# Designing a minibinder for a NIPSNAP family protein

A phenylalanine, set in a strand among other hydrophobic residues, marks this site on a NIPSNAP family protein from Actinomycetes. The binder has 79 residues and three helices. All structures and outcomes here are computed predictions, and none comes from a binding assay.

Target, possibly one domain of the protein: MTSEPVIEIRTYLLKPGERAAYHRILRDEGAPLLEQFGIEVVAHGPSLLDDDHYFLVRAYPSLAARDAAEARFYGSAAWRDGPRTAVLSRLISYHEIVLPATPQSISALRAVLAGPAG

Starting binder: SMSEEEREEIRRQLKKAAQQFVWFMYQARIDKDQAKELLKLLFADQGVSDEEIEEEFEEAMEELEAEIEKRKKRKKKKS

This is the structural model for those sequences.
């Protein structure tokens, strides 16, 4: 009752020329690993405005659940021994905001971000 | 009921969210009306009115449109 879902929008600035590899790493390793830890990946992909930004949208059942899940994920051997080095070596900086959400707004955002192809 | 400090914090969050949200939606090629409805869904029942949400959305859209126009002028000069 007192806790509500949240959505997290991350935007990453990547080193020049690294975005294509970053996308493959997220698609093939990063996003599947997040899902294994129970973190919902709503969408991810390259920005259409330039060649160096990338977005990742995640959802959590509450702000407290987000804090706990991030601690578990980023503290895990699976992250440390998996994609961590490949991800961090390509990243210059990132920004994130965390917004209130509902199951309805998460579903709507997922549908919209799936794009024209479906 | 929500304290005045909590309402002020939510309004600050809304302003920041609207700014980032319209850029994100533009990057993802989201329709303007659809983006506005999504932002309203995101802030539903958070202590801000639909009118406040729409106001911040429109302000952020004006900033985005100005930036898009600046980018068009830079491209025109290069060609």
């Amino acid at each position: 009752m007192t806790s509500e879902p949240v959505i997290e929008i991350r935007t990453y600035l990547l080193k020049p020329g690294e975005r294509a590899a970053y996308h493959r790493i997220l698609r093939d390793e990063g996003a599947p690993l997040l899902e294994q830890f129970g973190i919902e990946v709503v969408a991810h992909g390259p920005s259409l405005l330039d060649d160096d930004h990338y977005f990742l949208v995640r959802a959590y059942p509450s702000l407290a659940a987000r804090d706990a899940a991030e601690a578990r994920f980023y503290g895990s051997a699976a992250w440390r021994d998996g994609p961590r080095t490949a991800v961090l070596s390509r990243l210059i900086s990132y920004h994130e905001i965390v917004l209130p959400a509902t199951p309805q707004s998460i579903s709507a955002l997922r549908a919209v971000l799936a794009g024209p192809a479906g | 009921s929500m304290s005045e400090e909590e309402r002020e914090e939510i309004r600050r969050q809304l302003k920041k969210a609207a700014q980032q949200f319209v850029w994100f939606m533009y990057q993802a090629r989201i329709d303007k009306d659809q983006a506005k409805e999504l932002l309203k869904l995101l802030f539903a029942d958070q202590g801000v009115s639909d009118e406040e949400i729409e106001e911040e959305f429109e302000e952020a859209m004006e900033e985005l449109e100005a930036e898009i126009e600046k980018r068009k002028k830079r491209k025109k000069k290069k060609s």

Every mutation is in the binder. Each variant is built on, and compared with, the best design so far, called the reference.

## Helix 2 and the end of helix 1

Problem: What happens on changing leucine 38 to phenylalanine and isoleucine 68 to tyrosine?

Solution: The pair is computed to be unfavorable. Leu38 in helix 2 packs against target Ala108, Leu109 and Val112, while Ile68 in helix 3 has no steady contact. A ring may suit that helical surface poorly, but the variant cannot be placed reliably enough to tell.

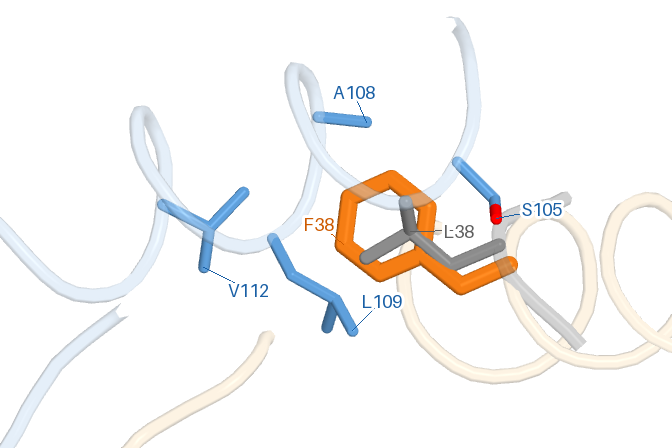
Leucine 38 to phenylalanine near target Ala108, Leu109 and Val112, with the old side chain gray, the new one orange and target residues blue. Each close-up shows one of several predicted models, with close polar atoms joined by dashes; the text follows the consensus of the predictions, so the two can differ.

Problem: How does the binder fare with glutamine 27 to isoleucine and lysine 75 to arginine?

Solution: The predicted effect is positive, and both mutations enter the reference. Gln27 in helix 1 rests on target Ser47 and Leu49. Ile27 keeps Ser47 and forms backbone hydrogen bonds with it and target Leu48, perhaps by seating the helix more snugly. Binder Leu41 also gains target Gln104. Position 75 in helix 3 has no steady contact with either side chain.

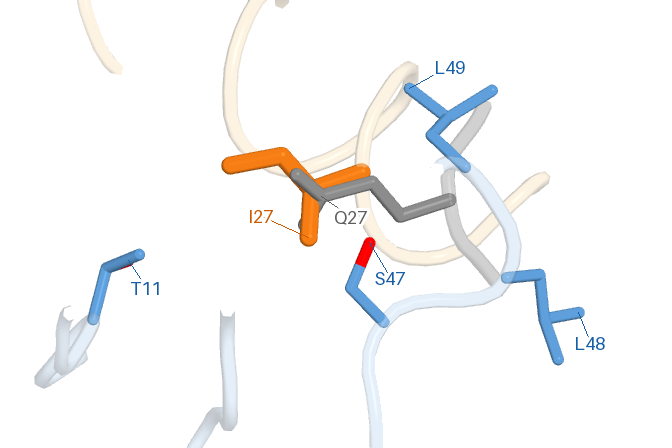
Glutamine 27 to isoleucine beside target Thr11, Ser47, Leu48 and Leu49.

Problem: What comes of tryptophan 23 to arginine with isoleucine 68 to tyrosine?

Solution: This variant is computed to be unfavorable, and its binding mode is uncertain. Neither original residue touches the target steadily, so the contacts offer no explanation.

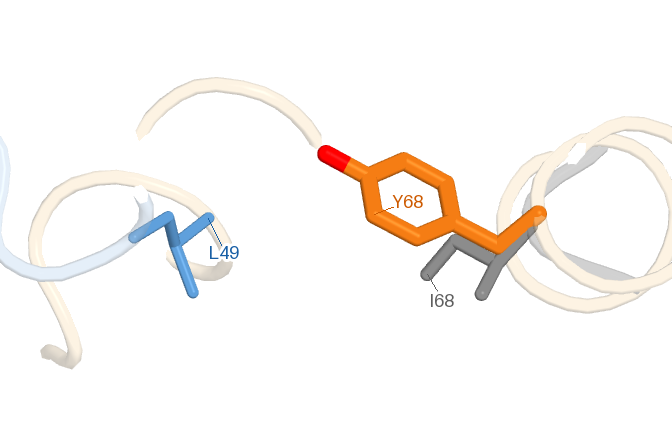
Isoleucine 68 to tyrosine near target Leu49, overlaid on the reference pose.

## Helix 1 and its neighbors

Problem: What follows from alanine 17 to methionine, phenylalanine 21 to methionine and glutamine 34 to glycine?

Solution: The predicted effect is strongly negative, with no dependable pose. In the reference, Ala17 grazes target Leu99, Phe21 packs on target Ile9, and Gln34 brushes target Val112. Crowding, a lost ring or a glycine loosening helix 2 could each contribute.

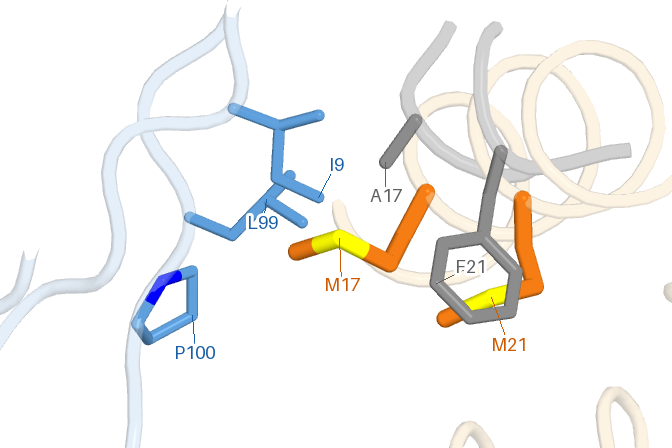
Alanine 17 to methionine and phenylalanine 21 to methionine near target Ile9, Leu99 and Pro100.

Problem: How do tyrosine 26 to lysine and aspartate 45 to glutamine work together?

Solution: They are computed to be unfavorable. Tyr26 lies against target Leu49, and the loop residue Asp45 just reaches target Thr102. The variant's position is too uncertain to reveal a cause.

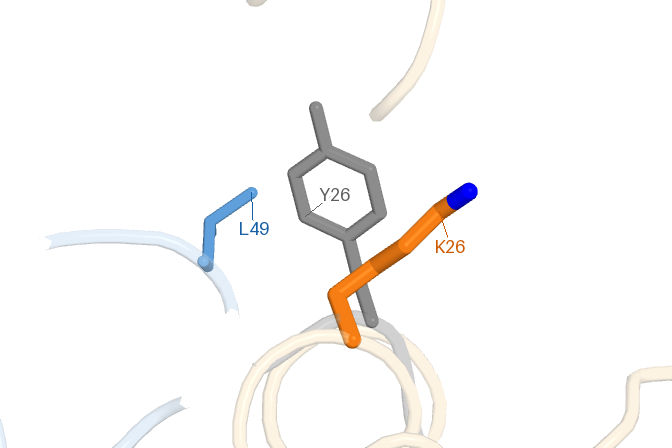
Tyrosine 26 to lysine beside target Leu49.

Problem: What does alanine 17 to glycine do alone?

Solution: It is computed to be favorable and joins the reference. Both residues only skim target Leu99, but binder Phe21 now packs against that leucine. Glycine usually costs helix stability, yet removing the methyl group may let helix 1 settle closer.

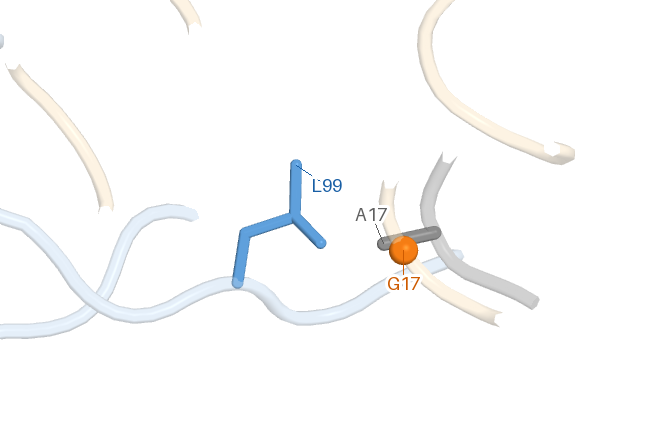
Alanine 17 to glycine beside target Leu99.

Problem: What about leucine 38 to phenylalanine, leucine 41 to methionine and glutamine 46 to leucine?

Solution: Together they have a large negative predicted effect. Leu38 covers target Ala108, Leu109 and Val112, Leu41 meets target Ser105, and Gln46 meets target Pro100. Three neighboring contact points change at once, and without a trustworthy pose none can be singled out.

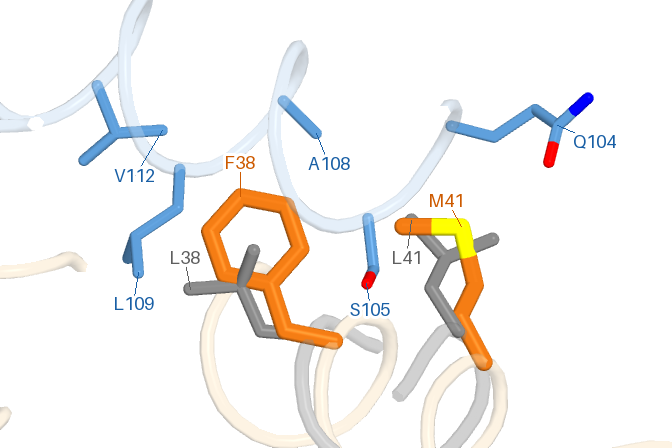
Leucine 38 to phenylalanine and leucine 41 to methionine near target Gln104, Ser105, Ala108, Leu109 and Val112.

Problem: What results from glutamine 13 to leucine, tryptophan 23 to arginine and isoleucine 68 to tyrosine?

Solution: The predicted effect is positive, and all three are kept. Gln13 has no steady contact, whereas Leu13 packs on target Met1 and Leu99, plausibly extending the hydrophobic face of helix 1. Binder Lys16 gains target Ile97 and binder Ile27 gains target Phe55, while Phe21 leaves target Leu99.

Positions 23 and 68 still lack steady contacts. Their earlier loss as a pair points toward Leu13, but the reference has since acquired Gly17, so the comparison is imperfect.

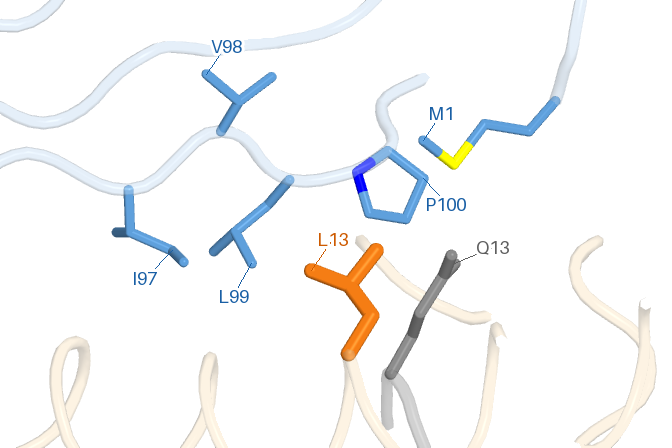
Glutamine 13 to leucine near target Met1, Ile97, Leu99 and Pro100.

## The loops and nearby helix positions

Problem: What is the effect of arginine 11 to methionine, methionine 25 to alanine and glutamine 46 to leucine?

Solution: The combination is computed to be unfavorable. Leu46 preserves packing on target Pro100 but cannot make the hydrogen bond that Gln46 offers target Glu4, a possible reason for the loss. Positions 11 and 25 have no steady target contact before or after.

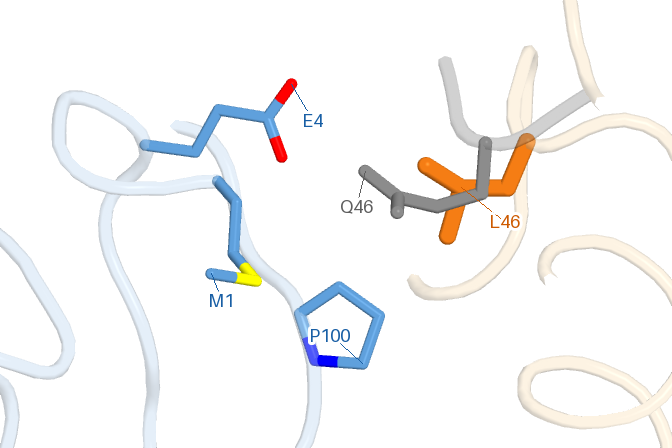
Glutamine 46 to leucine near target Met1, Glu4 and Pro100.

Problem: Where do tyrosine 26 to isoleucine and alanine 28 to phenylalanine lead?

Solution: They are computed to be strongly unfavorable. Ile26 retains the contact with target Leu49. Ala28 touches target Phe55, and Phe28 adds target Ala43 and Leu113, but binder Ile27 loses target Thr11. The bulky ring may push the end of helix 1 out of place despite its extra contacts.

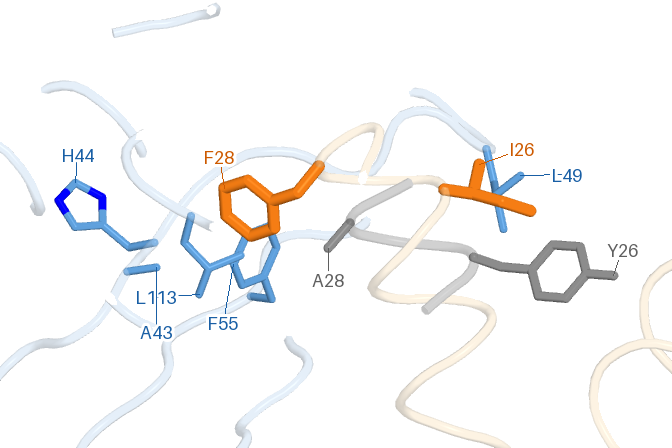
Alanine 28 to phenylalanine and tyrosine 26 to isoleucine near target Ala43, Leu49, Phe55 and Leu113.

Problem: How do arginine 29 to glycine, aspartate 45 to glutamine and arginine 71 to phenylalanine fare?

Solution: The predicted effect is positive, and all three carry forward. Gly29 gives up most of the arginine's contact with target Leu48. Asp45 grazes target Glu4 and Thr102, while Gln45 packs on Thr102 and removes a negative charge near the glutamate, which may help. Binder Ile27 gains target His53. Position 71 has no steady contact either way.

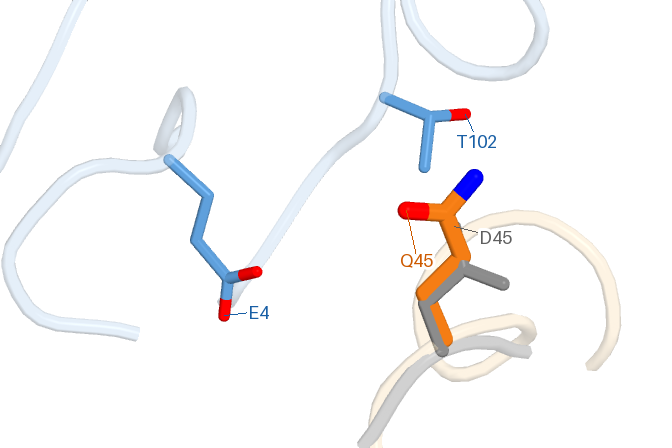
Aspartate 45 to glutamine near target Glu4 and Thr102.

## The faces of the three helices

Problem: What happens with glutamate 69 to glycine?

Solution: The predicted effect is about neutral, and the reference stands. Neither residue steadily contacts the target from this spot in helix 3.

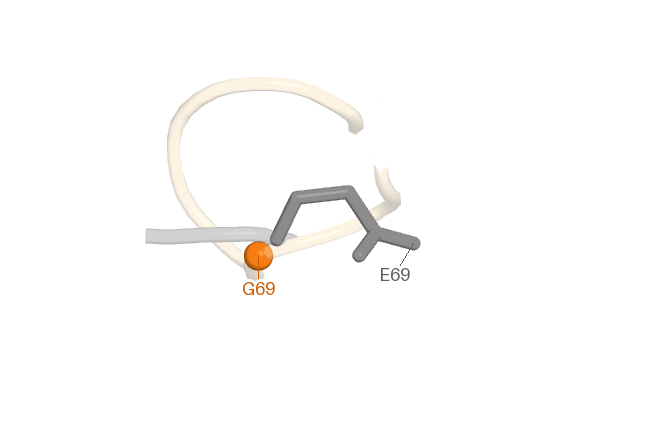
Glutamate 69 to glycine, with no target residue close enough to draw.

Problem: What comes of leucine 13 to isoleucine with glycine 17 to valine?

Solution: The pair is computed to be highly unfavorable. Leu13 touches target Met1 and Pro100, but Ile13 holds no steady contact. Val17 packs on target Leu99, which glycine only skims.

Binder Ile27 loses target Phe55, and binder Leu42 trades target Ile7 and Ala101 for Leu99. Binder Tyr68 gains a hydrogen bond to target Asp50, and Arg75 a salt bridge to target Asp52. These scattered changes suggest that the branched side chains shift the whole binder.

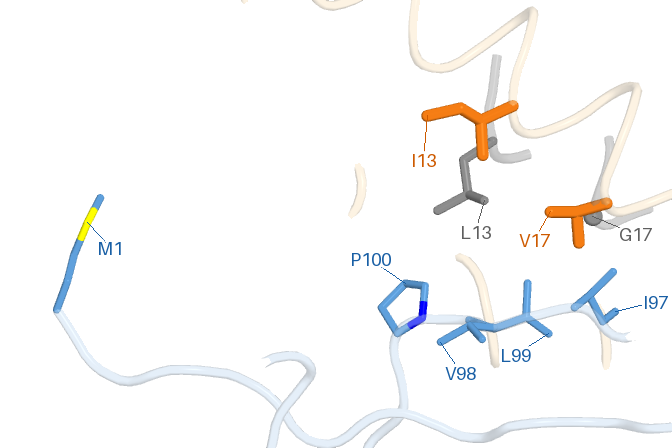
Leucine 13 to isoleucine and glycine 17 to valine near target Met1, Ile97, Leu99 and Pro100.

Problem: What follows from leucine 38 to phenylalanine with lysine 77 to tyrosine?

Solution: The predicted effect is strongly negative. Phe38 meets target Ala108, Leu109 and Val112 just as leucine does, and position 77 stays out of steady contact, so the contacts do not explain the loss. Phe38 recurs in losing variants, hinting at a poor fit, though it is never tested alone.

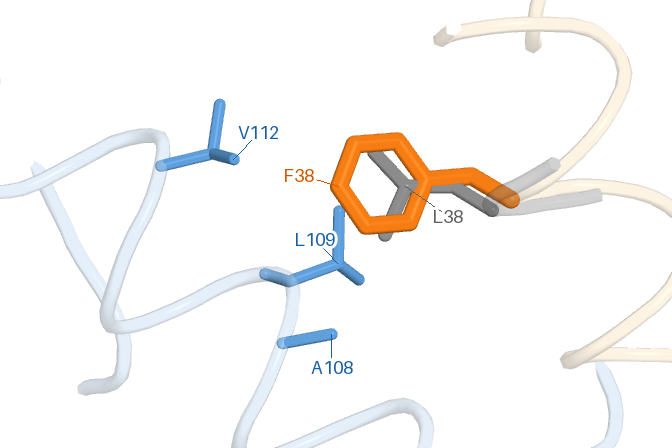
Leucine 38 to phenylalanine against target Ala108, Leu109 and Val112.

Problem: What do phenylalanine 24 to methionine and tyrosine 26 to lysine do?

Solution: They are computed to be favorable, and the reference takes both. Met24 keeps the ring's contacts with target Ile9, Phe55, Val57 and Leu113 and adds Thr11, perhaps because a flexible chain follows the surface better. Lys26, like tyrosine, rests on target Leu49.

Binder Gln20 gains packing and a backbone hydrogen bond at target Ile9, and binder Leu13 reaches target Ile97. Ile27 loses its hydrogen bond to target Ser47, while Leu42 and Gln45 release target Ser105 and Thr102, respectively.

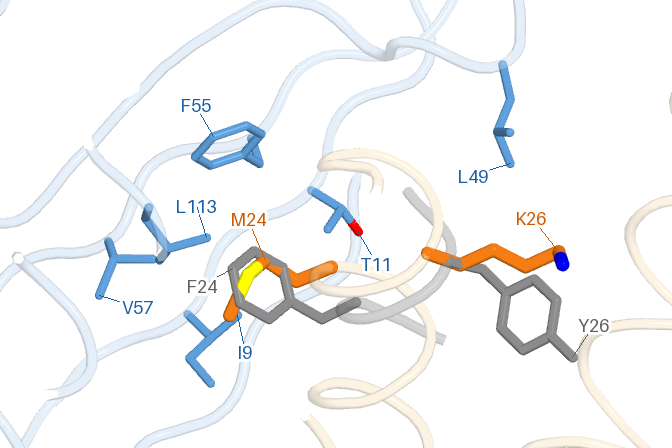
Phenylalanine 24 to methionine and tyrosine 26 to lysine near target Ile9, Thr11, Leu49, Phe55, Val57 and Leu113.

Problem: How does leucine 42 to lysine fare alone?

Solution: Its predicted effect is large and negative, leaving no reliable pose. Leu42 in helix 2 packs against target Ile7 and Ala101, nonpolar surroundings where a charge is probably costly to bury.

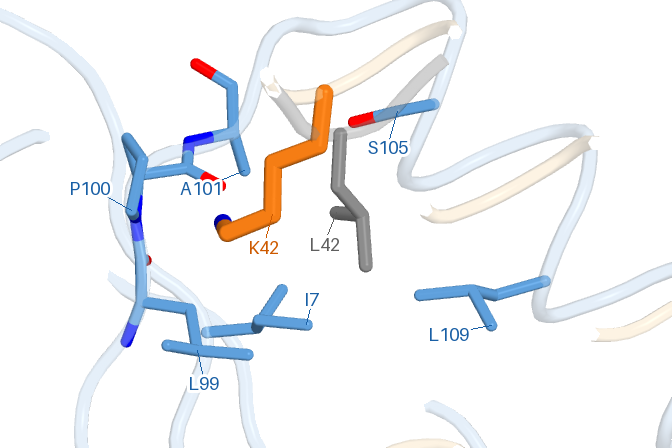
Leucine 42 to lysine near target Ile7, Leu99, Ala101 and Leu109, overlaid on the reference pose.

Problem: What results from glycine 17 to leucine with arginine 75 to serine?

Solution: This pair is computed to be very unfavorable, and its placement is uncertain. Gly17 lightly touches target Ile97 and Leu99, where leucine may not fit. Serine also cannot form the salt bridge between Arg75 and target Asp52. Either mutation could be responsible.

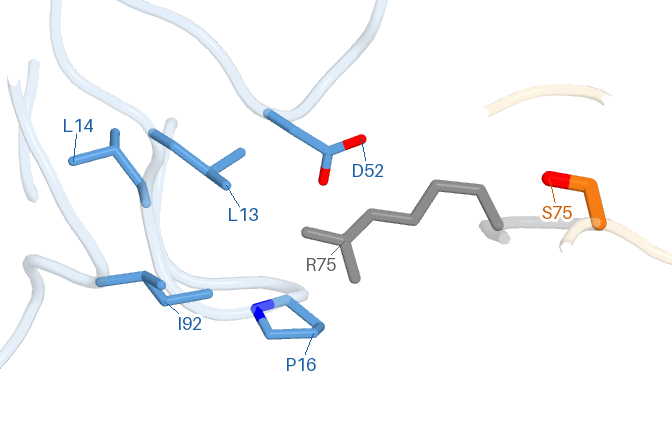
Arginine 75 to serine near target Leu13, Pro16 and Asp52, overlaid on the reference pose.

## The whole interface

The best design is the reference that takes in Met24 and Lys26. It is predicted to be far better than the start, with a confidently modelled interface.

Final binder: SMSEEEREEIRRLLKKGAQQFVRMMKIAGIDKDQAKELLKLLFAQQGVSDEEIEEEFEEAMEELEAEYEKFKKRRKKKS

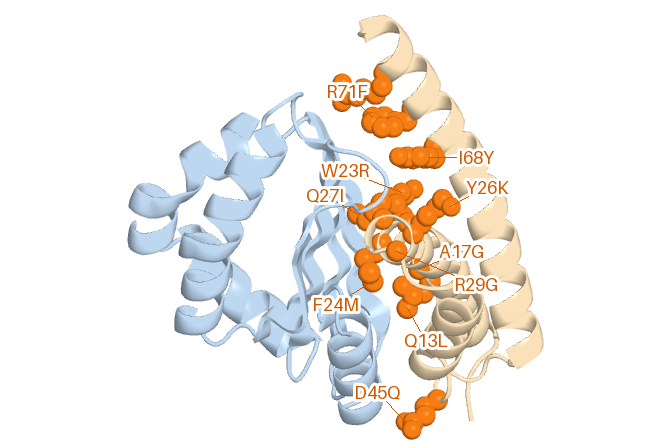
The final complex, with the target pale blue, the binder pale orange and side chains that differ from the start as orange spheres.

The predictions favor a largely hydrophobic helix 1 across the target's strands: Leu13 on target Ile97 and Leu99, Phe21 on target Ile9, and flexible Met24 and branched Ile27 around target Phe55. Glycine is preferred at binder position 17, and a small residue appears to suit position 28. On helix 2, the favored designs keep Leu38 and Leu41 against the helical stretch from target Gln104 to Val112, and Leu42 against target Ile7 and Ala101.

Polar partners complete the modelled interface. Binder Gln20 hydrogen-bonds to target Thr11 and the backbone of Ile9 and His95, and Gln46 to target Glu4. From helix 3, Tyr68 hydrogen-bonds to target Asp50, Arg75 pairs with target Asp52, and Phe71 packs on target Leu13 and His53.

The predictions argue most directly against lysine at binder position 42. They also disfavor larger residues at 17, phenylalanine at 28 or 38, and leucine at 46, though that evidence comes from combined mutations.